Engineer: What surface does the binder cover?

Analyst: A patch of a 2Fe-2S ferredoxin-type domain-containing protein from Geobacillus, where cysteine-bearing loops and a helical stretch present lysines and arginines. The structures and binding changes here are model predictions, and experiments could disagree.

Engineer: The target sequence is: MGKTFTVGSLKPAVRPSERSISAAPPKPDGPSAVRPSVIQIEQKGKTFTVQPAPGVSLLDAALGQGVLLDHKCKKGTCGRCMVTVLAGAHLLAPKTRREREKTDQPAKRLACQAQIQ

The starting minibinder is: NELIKKLDGATKEELIDLTDEFKDFLEENKDDKKAVDAAYDKFNDVVDTLLDADPDDKELWKLPDRANEIYDAVQ

Computed backbone of the complex, before any changes:
């Protein structure tokens, strides 16, 4: 009369939650996730994030934030400041003529010529 | 030094003619980064000045690319 397994209703073979949590919340509810307010760029295989500063070039904003982009002339002549814009292109003014002479690829910008709006 | 004086104020035709001398200078001085950078920067400053006056000149636009090829080859 002592073989009680009255706790037999502890048969939790049930999976309380089958939803495995994907590590990625693919759509955060924050505005920054939907419309980025930062500029992401790549140069020489390295990715950087630059906080926009209206009225200055992408290069000047990057250097002022400790993002050490390669550059030389700062006049759109040499092309050393070329970057690929990964995000935030809408924060940049249209390509200058010097940029169009150095590249016809839409995502590539000369950081010294790309003005932040 | 002597190249930099020749580059200063060069016309388009003079700059084109100086490109071979620029290449020779960088190759001969490749272990002197200060001299290489000074010549490279001067070459591009002259191109920049000429492009300000004639931004549609396709021959002028080839010169920065050529200078980059020469500069990168001696790095």
């Amino acid at each position: 009369m002592g073989k009680t397994f009255t706790v037999g209703s502890l048969k939790p073979a049930v999976r309380p939650s089958e939803r495995s949590i994907s590590a990625a919340p693919p759509k955060p509810d924050g505005p920054s996730a939907v419309r980025p307010s930062v500029i992401q760029i790549e140069q020489k295989g390295k990715t950087f994030t630059v906080q926009p500063a209206p009225g200055v070039s992408l290069l000047d904003a990057a250097l002022g934030q400790g993002v050490l982009l390669d550059h030389k002339c700062k006049k759109g002549t040499c092309g050393r400041c070329m970057v690929t814009v990964l995000a935030g292109a809408h924060l940049l003014a249209p390509k200058t003529r010097r940029e169009r002479e150095k590249t016809d690829q839409p995502a590539k910008r000369l950081a010294c010529q790309a003005q932040i709006q | 030094n002597e190249l930099i004086k020749k580059l200063d104020g060069a016309t388009k035709e003079e700059l084109i003619d100086l490109t071979d001398e620029f290449k020779d200078f960088l190759e001969e001085n490749k272990d002197d980064k200060k001299a290489v950078d000074a010549a490279y920067d001067k070459f591009n400053d002259v191109v920049d000045t000429l492009l300000d006056a004639d931004p549609d000149d396709k021959e002028l636009w080839k010169l920065p690319d050529r200078a980059n090829e020469i500069y990168d080859a001696v790095q």

How do they meet?

Analyst: Through binder helices 3 and 4 and the loop between them. Binder aspartates pair with target Lys72, Lys75, Arg80, Arg97, Arg98 and Lys102, while neutral side chains rest against target Thr77 and Cys78.

Engineer: What comes of Trp61 to Phe, Pro64 to Ala and Tyr71 to Phe, all in binder helix 4?

Analyst: Predicted affinity rises, making this the current lead. Phe61 keeps target Arg98 and Glu101 but leaves Lys102, Ala64 only grazes Thr77, and Phe71 stays against Arg80. Binder Asp45 gains a salt bridge to Lys75 and Leu51 meets Arg98, while Val47 and Asp48 lose Thr77. Removing proline may steady the helix, but no mutation is isolated.

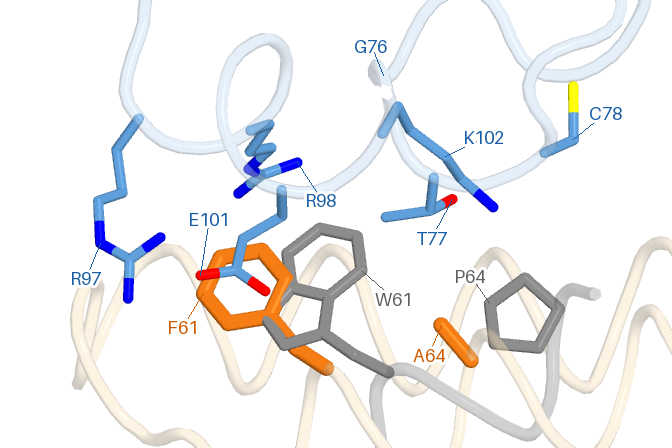
Trp61 to Phe and Pro64 to Ala near target Thr77, Arg98, Glu101 and Lys102, with old side chains gray, new ones orange and target residues blue. Only one of the repeated predictions is pictured each time, with dashes for its possible hydrogen bonds; a bond that most other predictions lack is treated as absent in the text.

Engineer: And Val36 to Ala in binder helix 3?

Analyst: Computed binding goes down sharply, with no reliable placement of the binder. Val36 has no lasting target contact, so the interface doesn't explain this. It may support the binder's own fold.

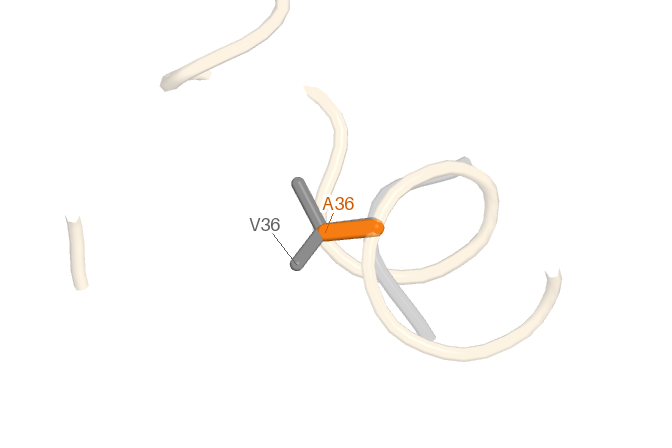
Val36 to Ala, overlaid on the lead's pose, with no target residue nearby.

Engineer: What about Asn44 to His in that helix?

Analyst: Predicted affinity rises greatly, and this becomes the current lead. Asn44 only brushes target Thr77, whereas histidine lies against Cys73, Thr77 and Cys78 and hydrogen-bonds to Thr77. Binder Asp45 also settles against Lys75. The ring probably fills space along the loop while supplying a polar partner.

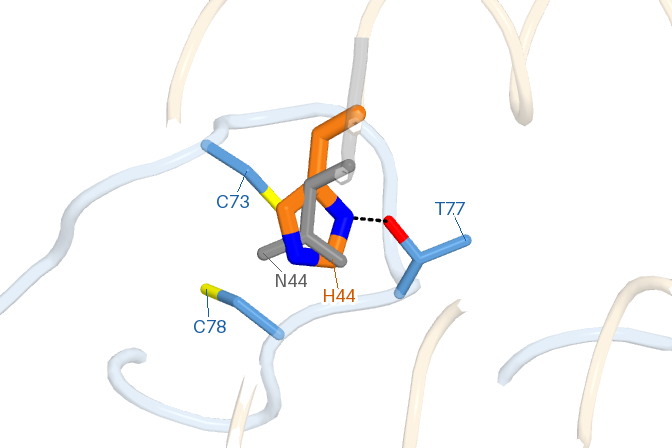
Asn44 to His beside target Cys73, Thr77 and Cys78.

Engineer: How do Asp48 to Asn and Phe61 to Tyr fare?

Analyst: Computed binding goes far down, and the pose is uncertain. Asn48 lacks the charge that pairs with target Lys75 and Arg98, while Tyr61 adds a hydroxyl to the ring against Arg97, Arg98 and Glu101. Either could be responsible.

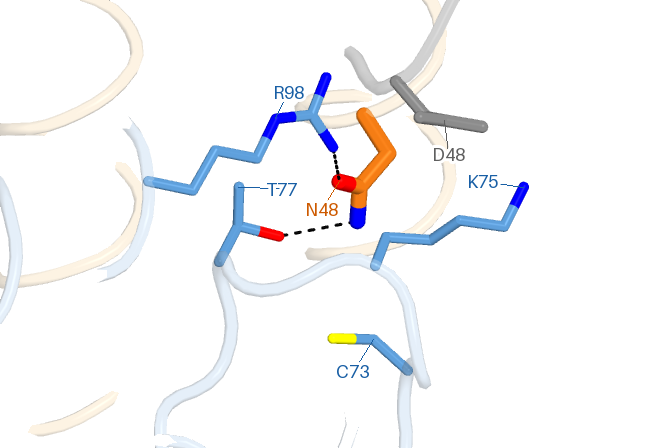
Asp48 to Asn near target Lys75, Thr77 and Arg98.

Engineer: Take Asp52 to Ser in helix 3, with Pro55 to Gln in the binder's loop.

Analyst: Predicted affinity holds about level, so the lead stays. The salt bridge to target Arg98 disappears, Gln55 skims Arg97 as proline does, and binder Phe71 loses Arg80. That bridge appears dispensable here.

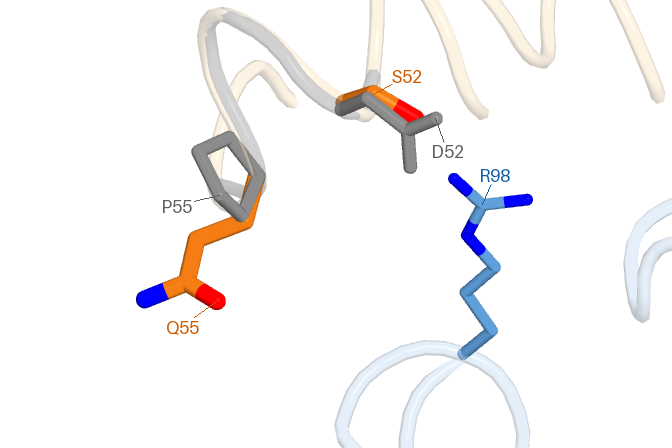
Asp52 to Ser and Pro55 to Gln, with target Arg98.

Engineer: What happens with Asp56 to Glu in that loop, plus Phe61 to Asp?

Analyst: There is a large fall in predicted affinity. Glu56 keeps the bridge to target Arg97, and Asp61 forms another. Binder Tyr40 gains Cys78, and Pro55 a backbone hydrogen bond to Arg97. However, Asp61 loses Arg98 and puts negative charge beside Glu101. Repulsion and lost aromatic packing are plausible causes, though Glu56 may contribute.

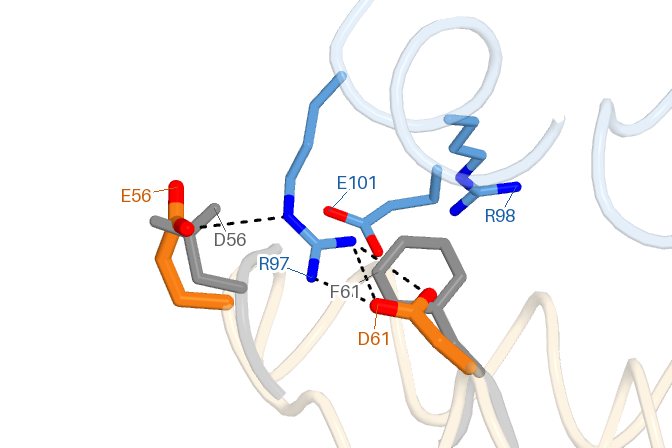
Phe61 to Asp and Asp56 to Glu among target Arg97, Arg98 and Glu101.

Engineer: Suppose the binder has Tyr40 to Val, Asp48 to Tyr and Asn68 to Val.

Analyst: Computed binding goes down steeply, leaving no trustworthy pose. Val40 offers target Lys72 less surface, Tyr48 brings uncharged bulk between Lys75 and Arg98, and Val68 cannot make asparagine's hydrogen bond to the Thr77 backbone. Their effects can't be separated.

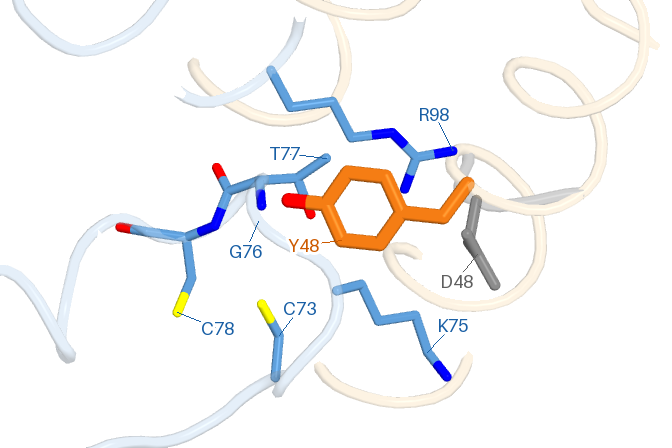
Asp48 to Tyr, overlaid on the lead's pose, near target Lys75, Thr77 and Arg98.

Engineer: And Asp37 to Arg in helix 3, with Asp56 to Asn?

Analyst: Predicted affinity falls heavily, and the binder's position is unclear. These aspartates pair with target Lys72 and Arg97, respectively. Reversing one charge and erasing the other probably suits this positive surface poorly.

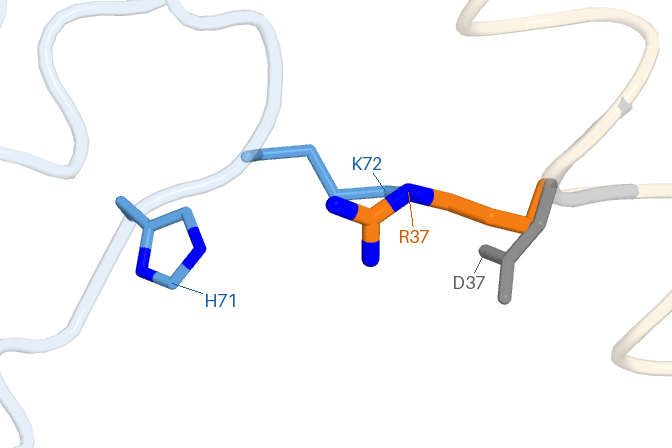
Asp37 to Arg, overlaid on the lead's pose, near target His71 and Lys72.

Engineer: What does Asp56 to Ser do alone?

Analyst: It sends computed binding far down. Serine scarcely reaches target Arg97, the salt bridge vanishes, and binder Phe61 loses Arg97 too. Asp56 may hold that arginine against the ring.

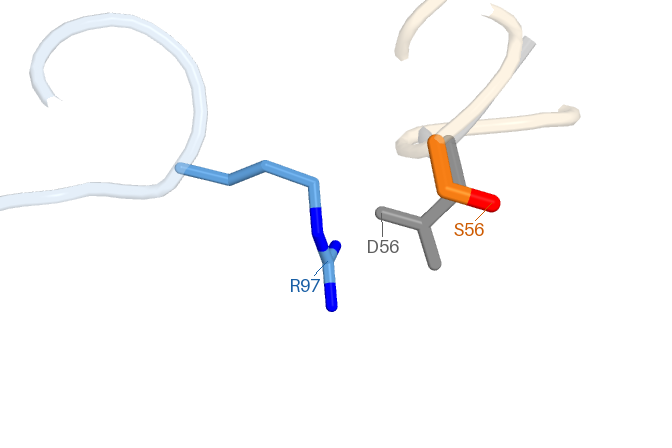
Asp56 to Ser beside target Arg97.

Engineer: What about Asp48 to Glu, Leu51 to Gln and Ala64 to Leu?

Analyst: Predicted affinity falls sharply, with no dependable pose. Glu48 lengthens the acid facing target Lys75 and Arg98, Gln51 turns a nonpolar contact with Arg98 polar, and Leu64 adds bulk at Thr77. Crowding is one possible explanation.

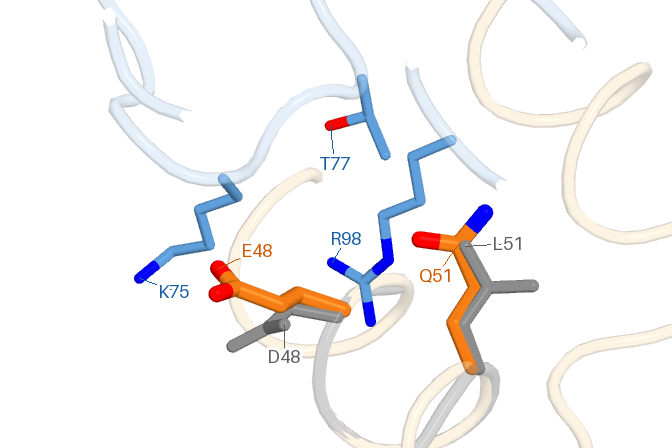
Asp48 to Glu and Leu51 to Gln, overlaid on the lead's pose, near target Lys75, Thr77 and Arg98.

Engineer: And Tyr40 to Phe with Asp48 to Gly?

Analyst: Computed binding goes up, and both mutations enter the current lead. Phe40 covers target Cys78 as well as Lys72, and binder Asp41 nestles against Lys72. Gly48 gives up the bridges to Lys75 and Arg98 but keeps the backbone hydrogen bond to Arg98. Those bridges are evidently not essential here, although either mutation could account for the gain.

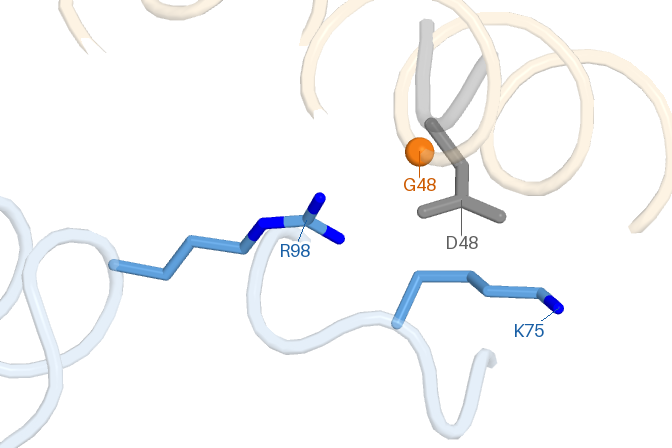
Asp48 to Gly beside target Lys75 and Arg98.

Engineer: How about Phe40 to Ile, Asp41 to Thr and Leu51 to Met?

Analyst: A steep fall in predicted affinity follows, and the docking is unreliable. Target Lys72 loses an aromatic neighbor and an acidic partner, while Arg98 faces a more flexible side chain. Any of these could matter.

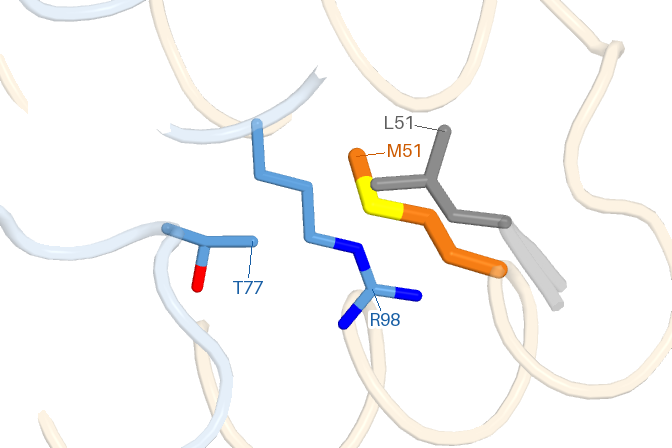
Leu51 to Met near target Thr77 and Arg98.

Engineer: What does Phe25 to Tyr do in binder helix 2?

Analyst: Computed binding is essentially unchanged, and the lead stands. Neither ring makes persistent contact with the target.

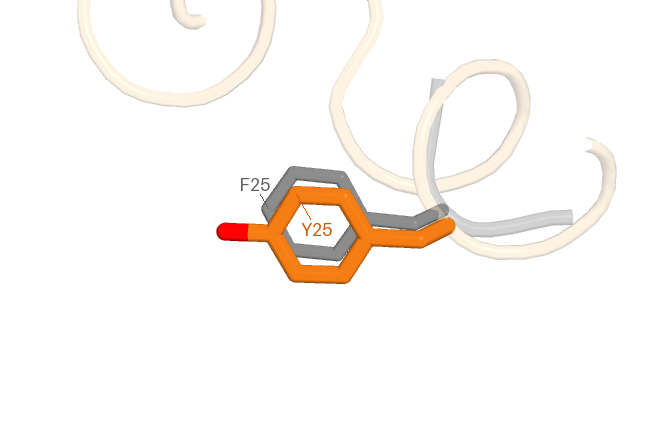
Phe25 to Tyr, with no target residue nearby.

Engineer: And Glu2 to Asp in helix 1, with Glu13 to Asp in helix 2?

Analyst: Predicted affinity stays about the same, so neither is kept. Both preserve charge and lie outside the interface.

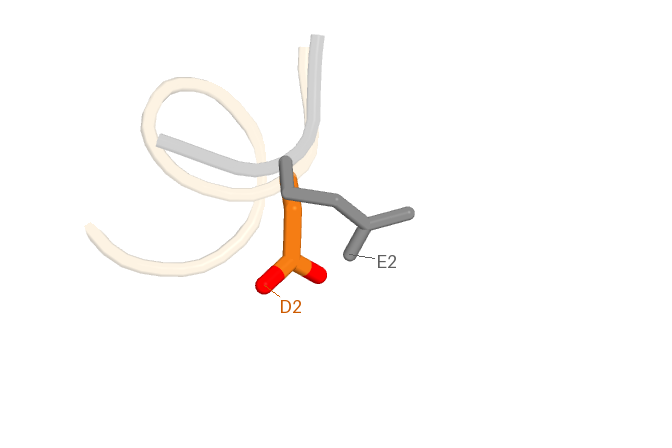
Glu2 to Asp, with no target residue nearby.

Engineer: What of Asp56 to Glu with Phe71 to Trp?

Analyst: Computed binding goes down a long way. Glu56 still bridges to target Arg97 and now lies against it. Phe71 spans Lys72 and Arg80, but tryptophan keeps only Lys72. The larger ring may fit poorly, though Glu56 appears in an earlier steep fall too.

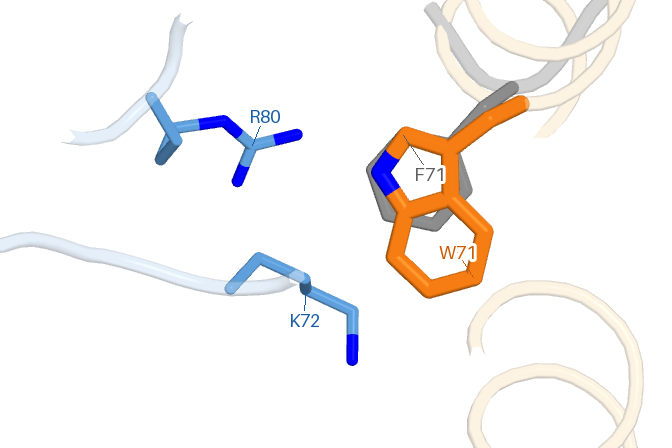
Phe71 to Trp beside target Lys72 and Arg80.

Engineer: And Phe61 to Tyr with Phe71 to Val?

Analyst: Predicted affinity falls a great deal, with the pose in doubt. Val71 removes the ring between target Lys72 and Arg80, and Tyr61 again adds a hydroxyl near Arg97, Arg98 and Glu101. Both Tyr61 variants fare badly, but neither isolates it.

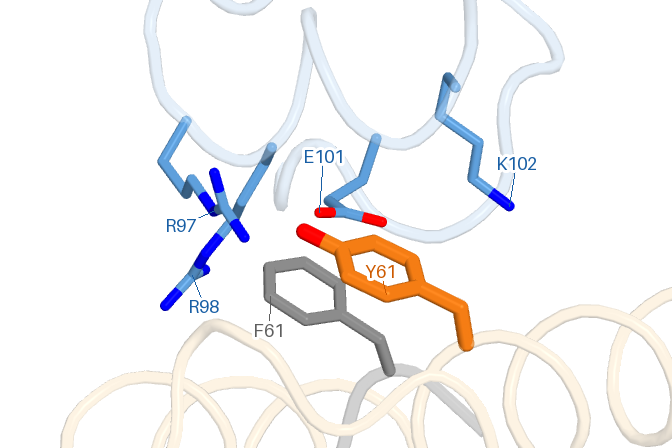
Phe61 to Tyr near target Arg97, Arg98, Glu101 and Lys102.

Engineer: Consider His44 to Leu, Asp52 to Glu and Phe61 to His.

Analyst: Computed binding goes down markedly, and no convincing pose emerges. Leu44 cannot hydrogen-bond to target Thr77, Glu52 lengthens the acid at Arg98, and His61 is a smaller, more polar ring. Losing His44 is a likely contributor, given its earlier gain.

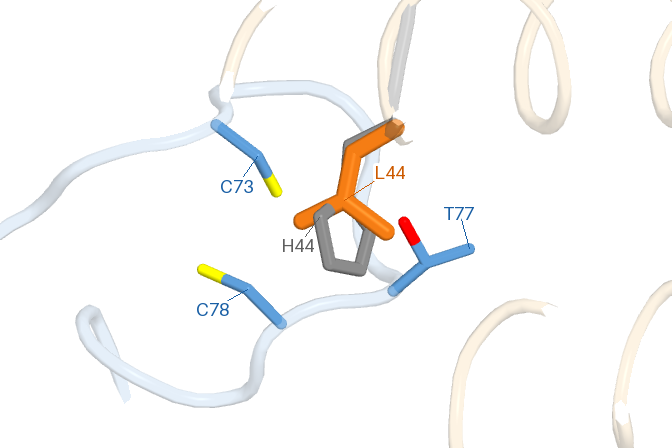
His44 to Leu, overlaid on the lead's pose, near target Cys73, Thr77 and Cys78.

Engineer: What about Phe40 to Tyr, Gly48 to Pro and Phe71 to Tyr?

Analyst: Predicted affinity falls, so the lead remains. Both rings keep their partners, Pro48 adds contact with target Lys75 and Thr77, and binder Asn68 hydrogen-bonds to the Cys78 backbone. Yet binder Asp41 and Asp45 no longer lie snugly against Lys72 and Lys75. Proline may distort helix 3, or the hydroxyls may be unwelcome.

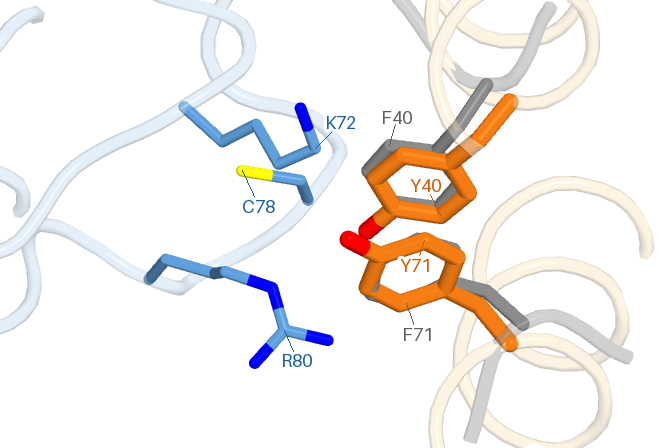
Phe40 to Tyr and Phe71 to Tyr near target Lys72, Cys78 and Arg80.

Engineer: And Asp37 to Glu?

Analyst: That takes computed binding far down. Glu37 keeps the bridge to target Lys72 and rests against it, while binder Asp41 loses its close fit there and Asn68 gains a hydrogen bond to the Cys78 backbone. These modest shifts don't explain so large a fall.

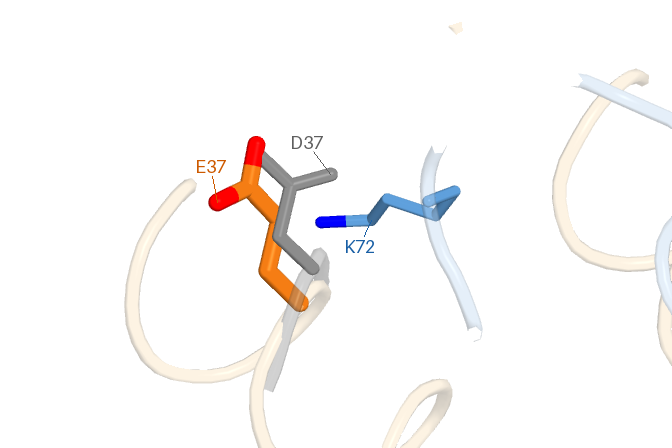
Asp37 to Glu beside target Lys72.

Engineer: Which design comes out best?

Analyst: The one carrying Phe40, His44, Gly48, Phe61, Ala64 and Phe71. Its predicted affinity is far above the start's, and its modelled interface is confident. Its sequence is: NELIKKLDGATKEELIDLTDEFKDFLEENKDDKKAVDAAFDKFHDVVGTLLDADPDDKELFKLADRANEIFDAVQ

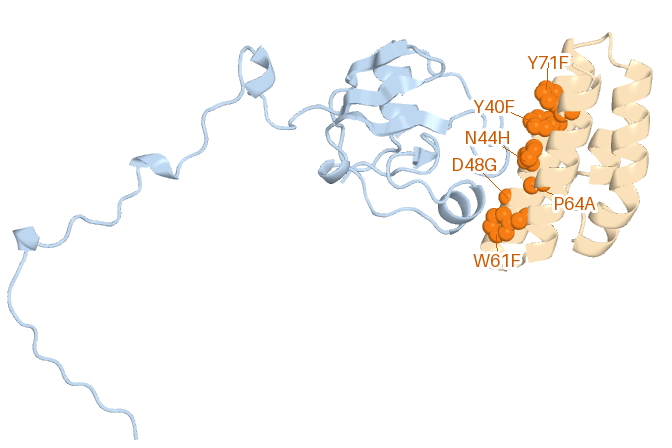
The final complex, with the target pale blue, the binder pale orange and side chains that differ from the start as orange spheres.

Engineer: So what does this target want from a binder?

Analyst: The predictions favor aromatic rings bordered by short acids. The clearest single gain is binder His44 against the target's cysteine loop. Binder Asp37 at target Lys72 and Asp56 at Arg97 are both sensitive to replacement, and binder Asp41, Asp45, Asp65 and Asp72 supply further salt bridges.

With less certainty, since these mutations come in groups, they favor phenylalanine at binder positions 40, 61 and 71, against lysine and arginine side chains, along with small residues at 48 and 64, leucine at 51 and a hydrogen-bonding asparagine at 68. They argue against lengthening Asp37, neutralizing Asp56, placing an acid beside target Glu101, or trimming binder Val36, even though it sits outside the interface.